# Edits to a minibinder against a SWIM-type domain-containing protein

The target is a SWIM-type domain-containing protein.

Target sequence: MPKRIQRKRTKGWRMPENTVYVGRPTKWGNPYKVTAGKSCSCRSAGECDHMGLSYQDAVDLFKDRMERLKTLGRLDFDTDDLEGKDLACWCPLDQPCHADILLKLVNPPQGKAEG

Starting binder sequence: PHMTVQEIMDLLGISRDDAEDYADLFRVMLDELGDEVTEENQRERFIEYMRRLRDQGILTNPSFLN

Here is the predicted structure of the unmutated complex.
Amino acid sequence: MPKRIQRKRTKGWRMPENTVYVGRPTKWGNPYKVTAGKSCSCRSAGECDHMGLSYQDAVDLFKDRMERLKTLGRLDFDTDDLEGKDLACWCPLDQPCHADILLKLVNPPQGKAEG
Amino acid sequence: PHMTVQEIMDLLGISRDDAEDYADLFRVMLDELGDEVTEENQRERFIEYMRRLRDQGILTNPSFLN
């Protein structure tokens, strides 16, 4: 069952097998940076007034982007490249992360098989 | 082994904002390669690593690696 992996900044930490780094500058990275005290390029009107993006703000924008691109058939990566793999990023596991959005996008739940 | 954002900017000829992302990627490389990366080979290893990712179609806007 694919899961999100937090990359540690500690000495000796190694990337687990069957794991893909999905942060910037990879094509899977979230272009909406978490910025305490500053905001730009956000789609929410309130988030564009020079306030910083929270973890949740950045993930919400990423989710909207991914859903739109998928609906339009314009994702710029093949979901098969990530399906079934653990996804690594820097975000703490107790915080929202764009990797959670990617996991759901590329590993659809059984309910989507109805369609 | 360590590369600063300024060293990455100088190595790749890219903006500071982009170099910050590549500094994160450098650390990802260290986590994957471990002791294979030394202070003496880190630039060569990083260039090889980025080119490998570019060839796999993984990097956003990798034209500076050509």

Every structure and binding outcome here is predicted by computation, and none is measured.

1. In the binder's second helix, Val28 rests against target Arg7 and Tyr21, while Asp31 forms a salt bridge with Arg7. What do Val28→Trp and Asp31→Glu do together? The candidate is predicted to bind far worse than the starting design, which remains the running best. No reliable binding pose emerges. Tryptophan may be too bulky for the space valine fills, though this pair does not separate the two edits.

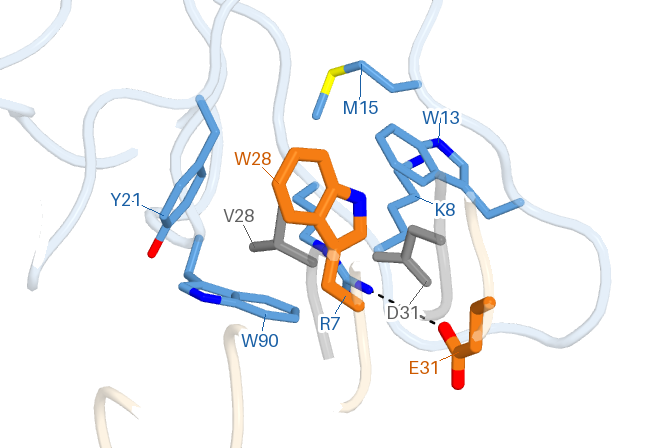
Val28→Trp and Asp31→Glu near target Arg7, Trp13 and Tyr21, with old side chains in gray, new ones in orange and target residues in blue. Here and below, any dashes link polar atoms that lie close in one sampled model; some don't hold up in repeat predictions, and the text doesn't count them.

2. Binder Asp31 pairs with target Arg7, Glu32 makes a backbone hydrogen bond to target Arg14, and Leu59 touches target Pro25. How does a candidate with Asp31→Gly, Glu32→Lys and Leu59→Glu fare? It comes out far behind in the prediction and cannot be placed on the target with confidence. Losing two acids near arginines and charging a hydrophobic contact could both contribute.

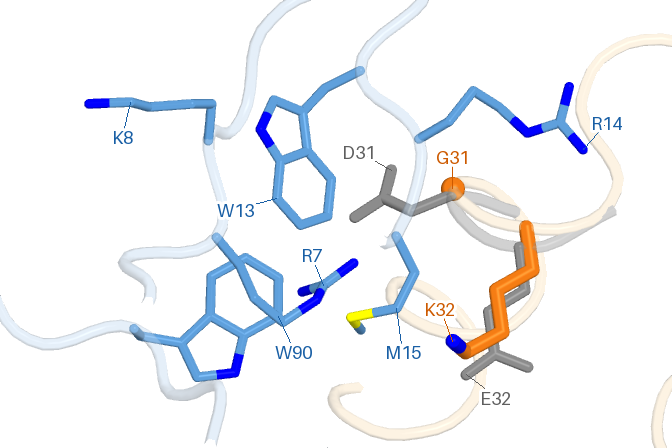
Glu32→Lys and Asp31→Gly, laid onto the earlier design's pose, near target Arg7, Trp13 and Arg14.

3. Binder Tyr22 and Leu59 both lie against target Pro25, and Val28 meets target Arg7 and Tyr21. What follows from Tyr22→Phe, Val28→Glu and Leu59→Arg? By the score, the result is far inferior to the running best. Its pose is again uncertain. Putting charges at two nonpolar contacts is a plausible cause, but no single edit can be blamed.

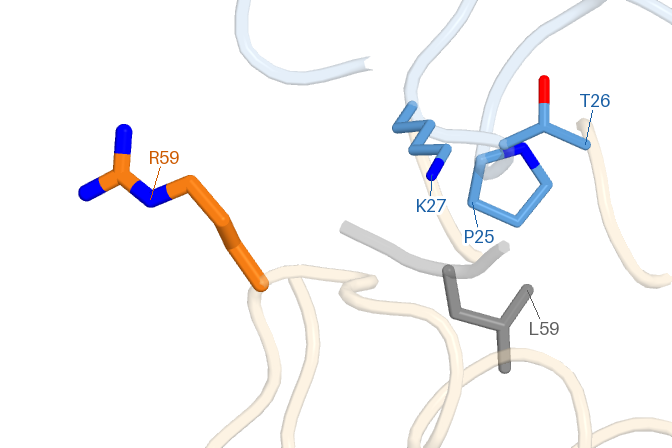
Leu59→Arg, laid onto the earlier design's pose, beside target Pro25, Thr26 and Lys27.

4. Asp21, in the binder's second helix, touches target Arg24 and Pro25 and forms salt bridges with Arg24 and Lys33. What is the effect of Asp21→Leu? Predicted binding is far worse. Leucine still touches Arg24 and Pro25, but both salt bridges disappear, and binder Thr60 shifts its contacts. Since the side chains are similar in shape, the negative charge is probably what matters.

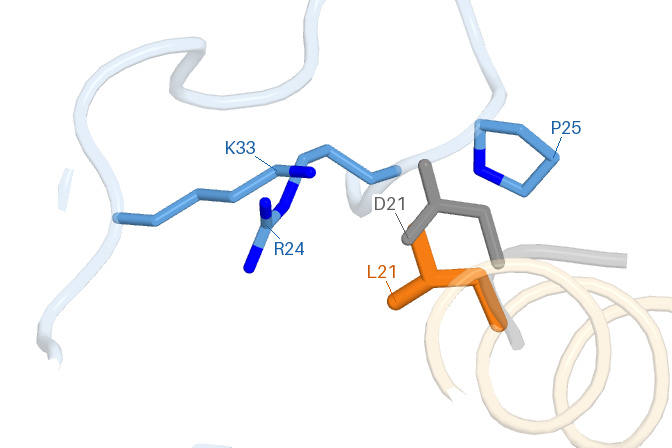
Asp21→Leu with target Arg24, Pro25 and Lys33.

5. Besides its salt bridge with target Arg7, binder Asp31 touches target Trp13 and makes a backbone hydrogen bond to Arg14. How does Asp31→Glu do alone? It comes out about level in the prediction and is not kept. Glutamate preserves these contacts and reaches target Met15, while binder Asp24 gains a salt bridge with target Arg9, all without clear benefit. This tolerance points to Trp28 as the likely problem in candidate 1.

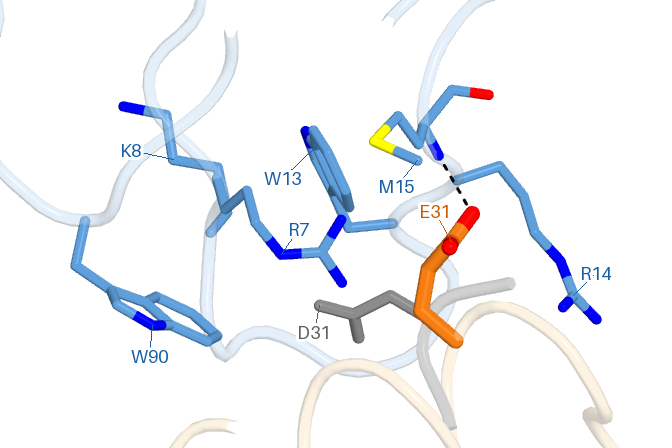
Asp31→Glu among target Arg7, Trp13, Arg14 and Met15.

6. Binder Tyr22 lies against target Pro25, and Gly34, in a binder loop, only grazes target Arg14. Where do Tyr22→Gln and Gly34→Asp leave the design? They leave it inferior by the score. Gln22 still meets Pro25, while Asp34 finds no lasting partner. An aromatic ring may cover proline better than an amide does, or the loop may need glycine's flexibility.

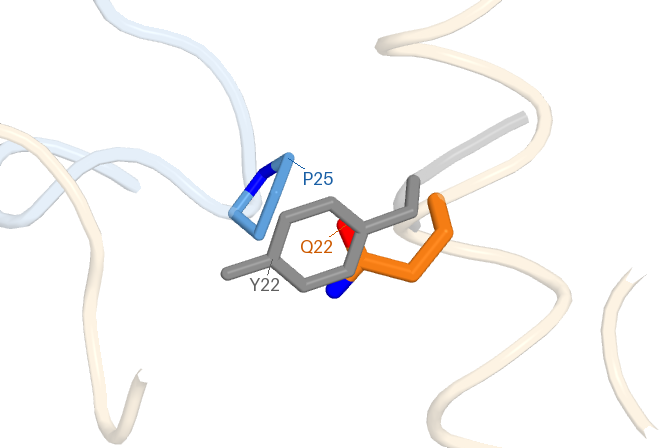
Tyr22→Gln beside target Pro25.

7. What happens when Asp31→Asn removes the charge from the binder residue that contacts target Arg7, Trp13 and Arg14? The candidate is predicted to bind better and becomes the running best. Asparagine trades the Arg7 salt bridge for a hydrogen bond, and the residue adds hydrogen bonds to the backbone of target Trp13 and Met15. Unlike aspartate, its side chain can donate a hydrogen bond, which likely suits this exposed stretch of backbone.

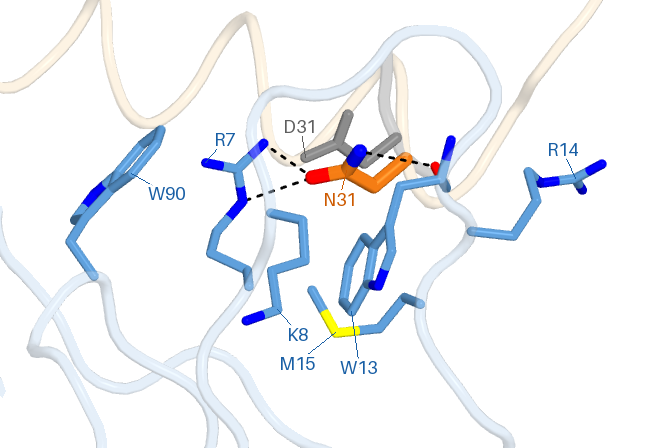
Asp31→Asn with target Arg7, Trp13, Arg14 and Met15.

8. Binder Val28 touches target Arg7 and Tyr21, Asn31 bonds to Arg7 and the nearby target backbone, and Ile58 rests on target Thr26 and Trp28. How do Val28→Ala, Asn31→Leu and Ile58→Leu compare? The prediction puts them far behind the running best. The pose shifts, taking Ala28 to target Trp90 and Leu31 to target Arg9, Thr10 and Lys11, while Leu58 loses Thr26. Valine's bulk and asparagine's hydrogen bonds may both help position the helix.

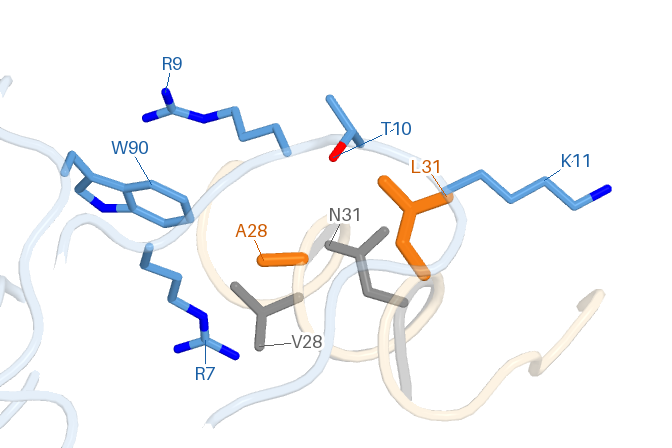
Asn31→Leu and Val28→Ala, with the old binder laid onto the new pose, near target Arg9, Thr10, Lys11 and Trp90.

9. In the running best, Asp17 lightly brushes target Lys33, and Asp24 skims target Tyr21, Arg24 and Trp90. What comes of Asp17→Ser and Asp24→Asn? The pair is predicted to bind worse. Ser17 hydrogen-bonds to Lys33 and Asn24 to target Arg9, but binder Leu25 loses Tyr21, and binder Asn31 loses some contact with target Trp13 and Arg14. Those losses, or the reduced negative charge facing a basic surface, may outweigh the new bonds.

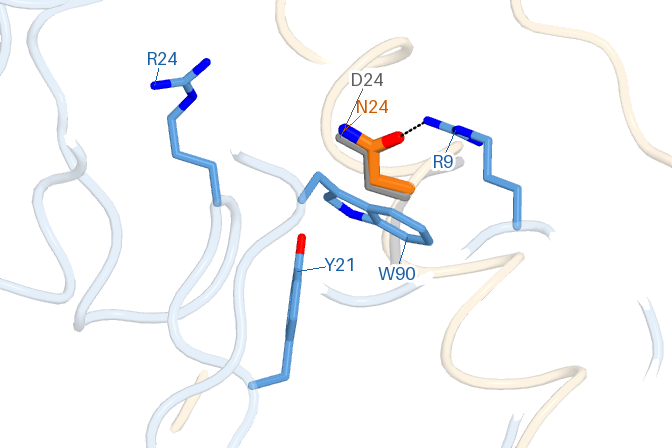
Asp24→Asn near target Arg9, Tyr21, Arg24 and Trp90.

10. Binder Val28 and Asn31 both contact target Arg7, and Thr60 shares a backbone hydrogen bond with target Pro25. What do Val28→Gln, Asn31→Asp and Thr60→Val bring? This candidate is far inferior by the score. Gln28 hydrogen-bonds to Arg7 and Val60 keeps the backbone bond, but position 31 loses its bonds to target Trp13, Arg14 and Met15, and binder Leu25 leaves target Tyr21. Giving up asparagine probably explains part of the drop.

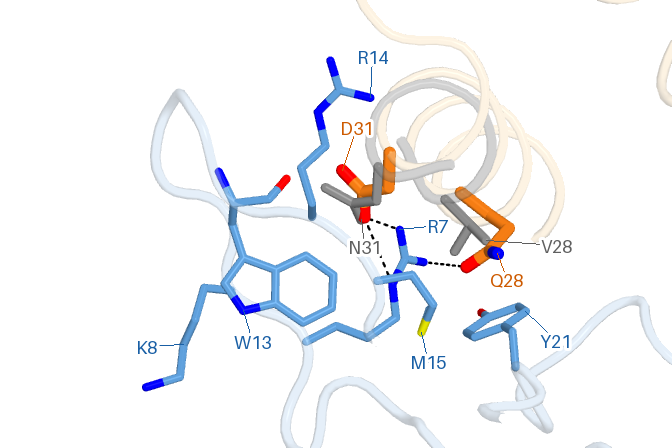
Asn31→Asp and Val28→Gln near target Arg7, Trp13 and Tyr21.

11. With binder Val28 against target Arg7 and Tyr21, and Asn31 bonded to the target backbone, how do Val28→Phe and Asn31→Asp turn out? Binding is predicted to be far worse. Phenylalanine adds contacts with target Met15, Cys89 and Trp90, while Asp31 pairs with Arg7 but lacks the backbone bonds. Aspartate alone trails asparagine by a smaller margin, so the large ring likely adds a cost despite touching more of the target.

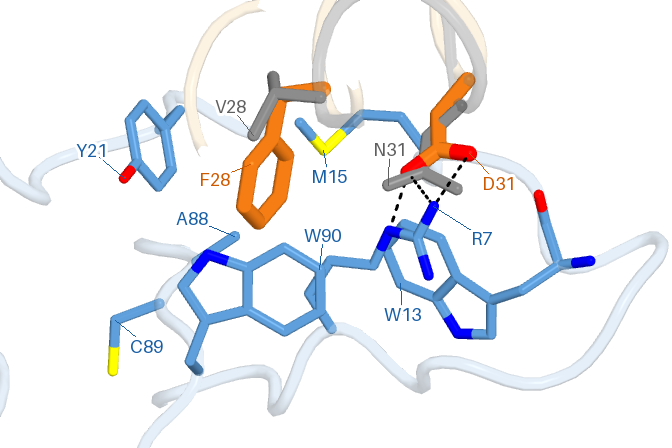
Asn31→Asp and Val28→Phe among target Arg7, Met15, Tyr21, Cys89 and Trp90.

12. Binder Asn31 hydrogen-bonds to target Arg7, and Thr60 to the backbone of target Pro25. What is the outcome of Asn31→Trp with Thr60→Glu? The candidate falls far behind in the prediction. Trp31 lies against target Arg7, Trp13, Arg14 and Met15 but loses the Arg7 hydrogen bond, and Glu60 sits near target Asp76. Lost polar bonds and repulsion between the acids are both plausible causes.

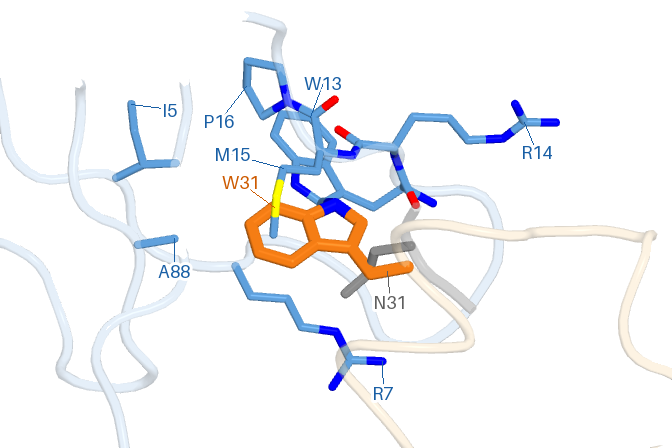
Asn31→Trp with target Arg7, Trp13, Arg14 and Met15.

13. Binder Arg27 lies close to another positive residue, target Arg9, while Asp17 and Asp24 make only glancing contacts. What if Arg27→Asp joins Asp17→Ser and Asp24→Asn? The candidate is superior by the score, and all three edits enter the running best. Asp27 forms a salt bridge with Arg9, Asn24 hydrogen-bonds to it, and Ser17 bonds to target Lys33, although binder Asn31 loses target Met15. Only Arg27→Asp separates this from candidate 9, so turning repulsion into attraction is the likely source of the gain.

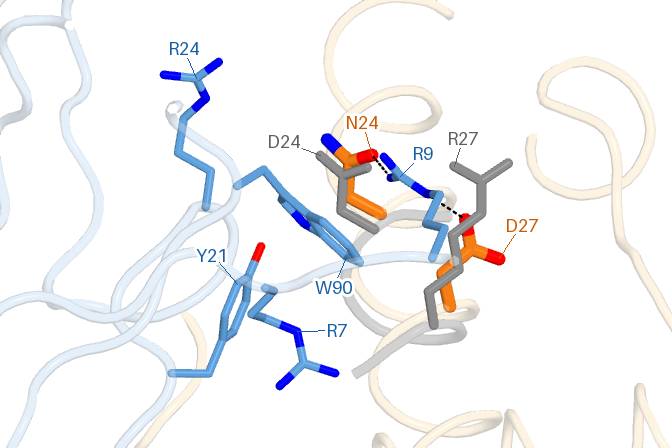
Asp24→Asn and Arg27→Asp near target Arg7, Arg9 and Trp90.

14. Neither His2, in a binder loop, nor Gln42, in its third helix, keeps contact with the target. How do His2→Thr and Gln42→Phe fare? They come out ahead in the prediction, and both are carried forward. The new residues also lack steady target partners, so the contacts do not explain the gain. An effect on the binder's own fold is possible.

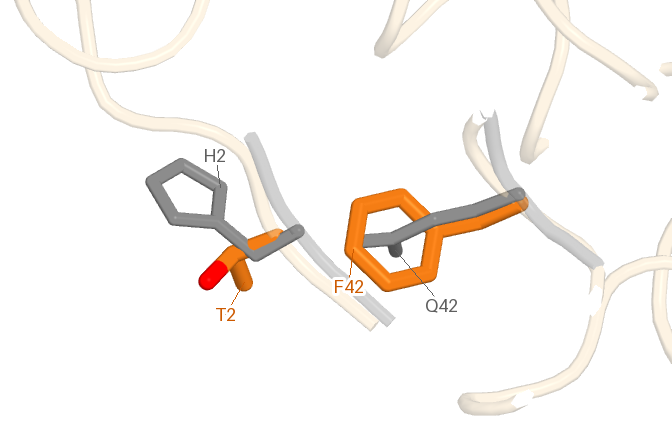
His2→Thr and Gln42→Phe, with no target residue close enough to be drawn.

15. Binder Asp18 grazes target Lys33, while binder Arg16 and Glu40 have no lasting target contact. What do Arg16→Glu, Asp18→Glu and Glu40→Asp do? The candidate is predicted to bind worse than the running best. Glu18 still only grazes Lys33 and the other two remain unengaged, leaving no explanation in the contacts.

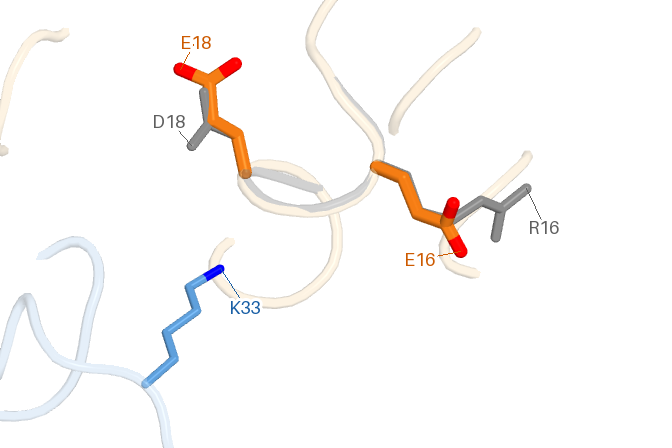
Asp18→Glu and Arg16→Glu with target Lys33.

16. Binder Asp18 brushes target Lys33, Asn31 bonds to target Arg7 and Trp13, and Ile58 touches target Thr26 and Trp28. Where do Asp18→Asn, Asn31→Met and Ile58→Leu land? They are far inferior by the score. Met31 touches more of the target but loses both of those hydrogen bonds, Leu58 gives up Thr26, and Asn18 has no steady partner. The losses at positions 31 and 58 echo candidate 8, and either could be responsible.

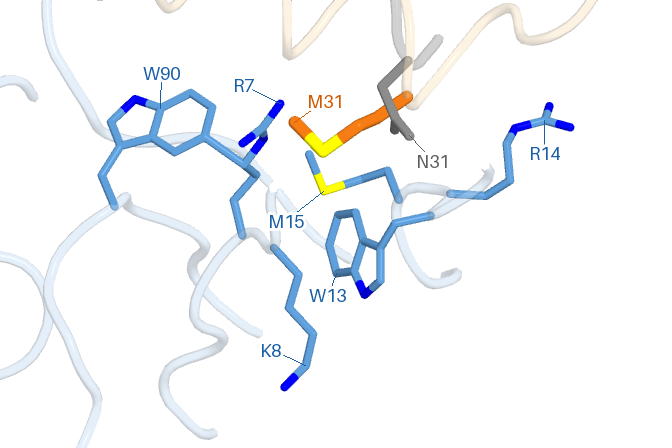
Asn31→Met among target Arg7, Trp13, Arg14, Met15 and Trp90.

17. Met3, in a loop near the binder's amino terminus, makes no stable contact with the target. What does Met3→Leu do? Predicted binding is about the same, and the running best keeps methionine. Leucine does not engage the target either, consistent with a mild hydrophobic swap outside the interface.

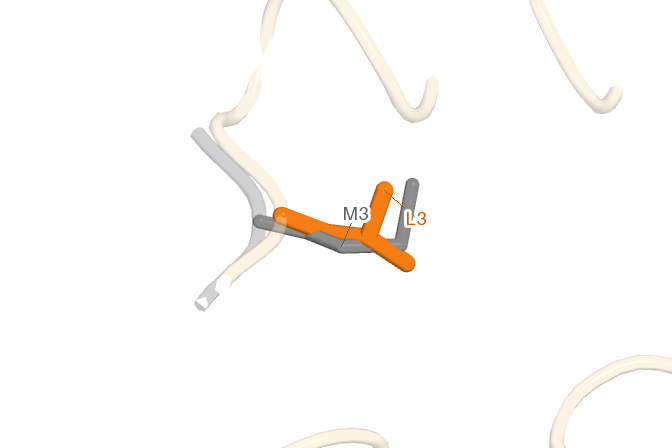
Met3→Leu, with no target residue near enough to be shown.

18. Binder Asp18 lightly touches target Lys33, and the binder's terminal Asn66 has no steady target partner. How do Asp18→Glu and Asn66→Gln compare with the running best? The prediction has them roughly even, and neither edit is kept. The contacts are unchanged, probably because each edit only lengthens a peripheral side chain while preserving its chemistry.

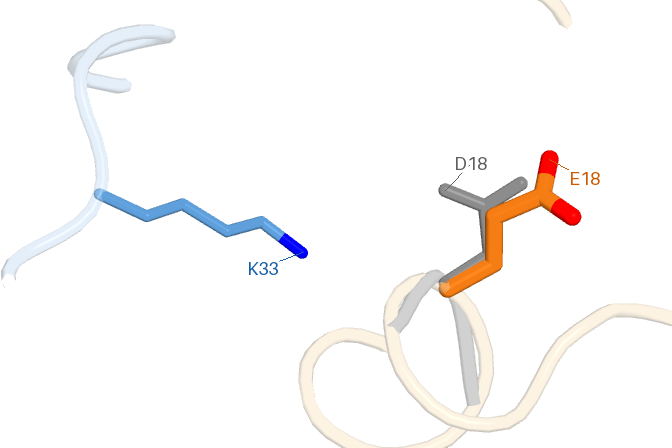
Asp18→Glu beside target Lys33.

The best design overall is candidate 14, which carries His2→Thr, Asp17→Ser, Asp24→Asn, Arg27→Asp, Asp31→Asn and Gln42→Phe. It is predicted to bind far better than the starting design, with a confidently modelled interface.

Final binder sequence: PTMTVQEIMDLLGISRSDAEDYANLFDVMLNELGDEVTEENFRERFIEYMRRLRDQGILTNPSFLN

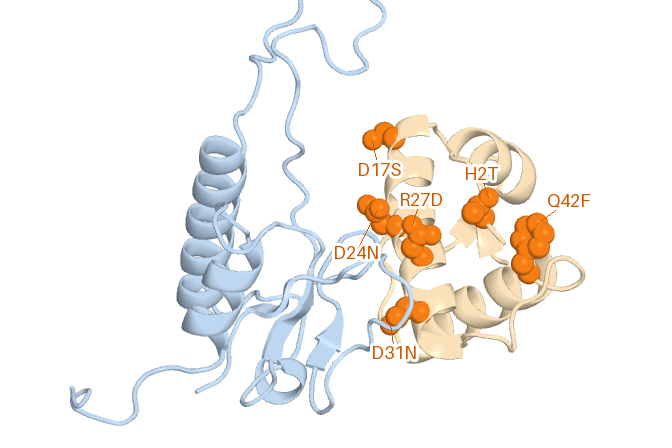
The final complex, with the target in pale blue, the binder in pale orange and the side chains that differ from the start as orange spheres.

The predictions favor a binder whose second helix meets the target's basic residues with well-placed acids and small polar side chains. Position 21 appears to need an acid for target Arg24 and Lys33, and position 27 does better with an acid facing target Arg9. Asparagine is the favored residue tried at position 31, where it bonds to target Arg7 and the Trp13 backbone. Binder Ser17 and Asn24 add hydrogen bonds, but come out ahead only alongside Asp27.

Nonpolar contacts complete the modelled interface. A compact valine at binder position 28 fits against target Arg7, Tyr21 and Trp90, while binder Tyr22, Leu25 and Leu59 gather around target Pro25. The binder loop from Gly57 to Thr60 makes backbone hydrogen bonds with the target and sets Ile58 against target Thr26 and Trp28.

The predictions argue against removing the acid at position 21 or placing a positive charge opposite target Arg9. Less directly, because the edits come in groups, they disfavor replacing Val28, especially with a large ring, putting hydrophobic residues at position 31, and charging positions 59 or 60. They favor matching charge, size and hydrogen bonding over simply touching more of the target.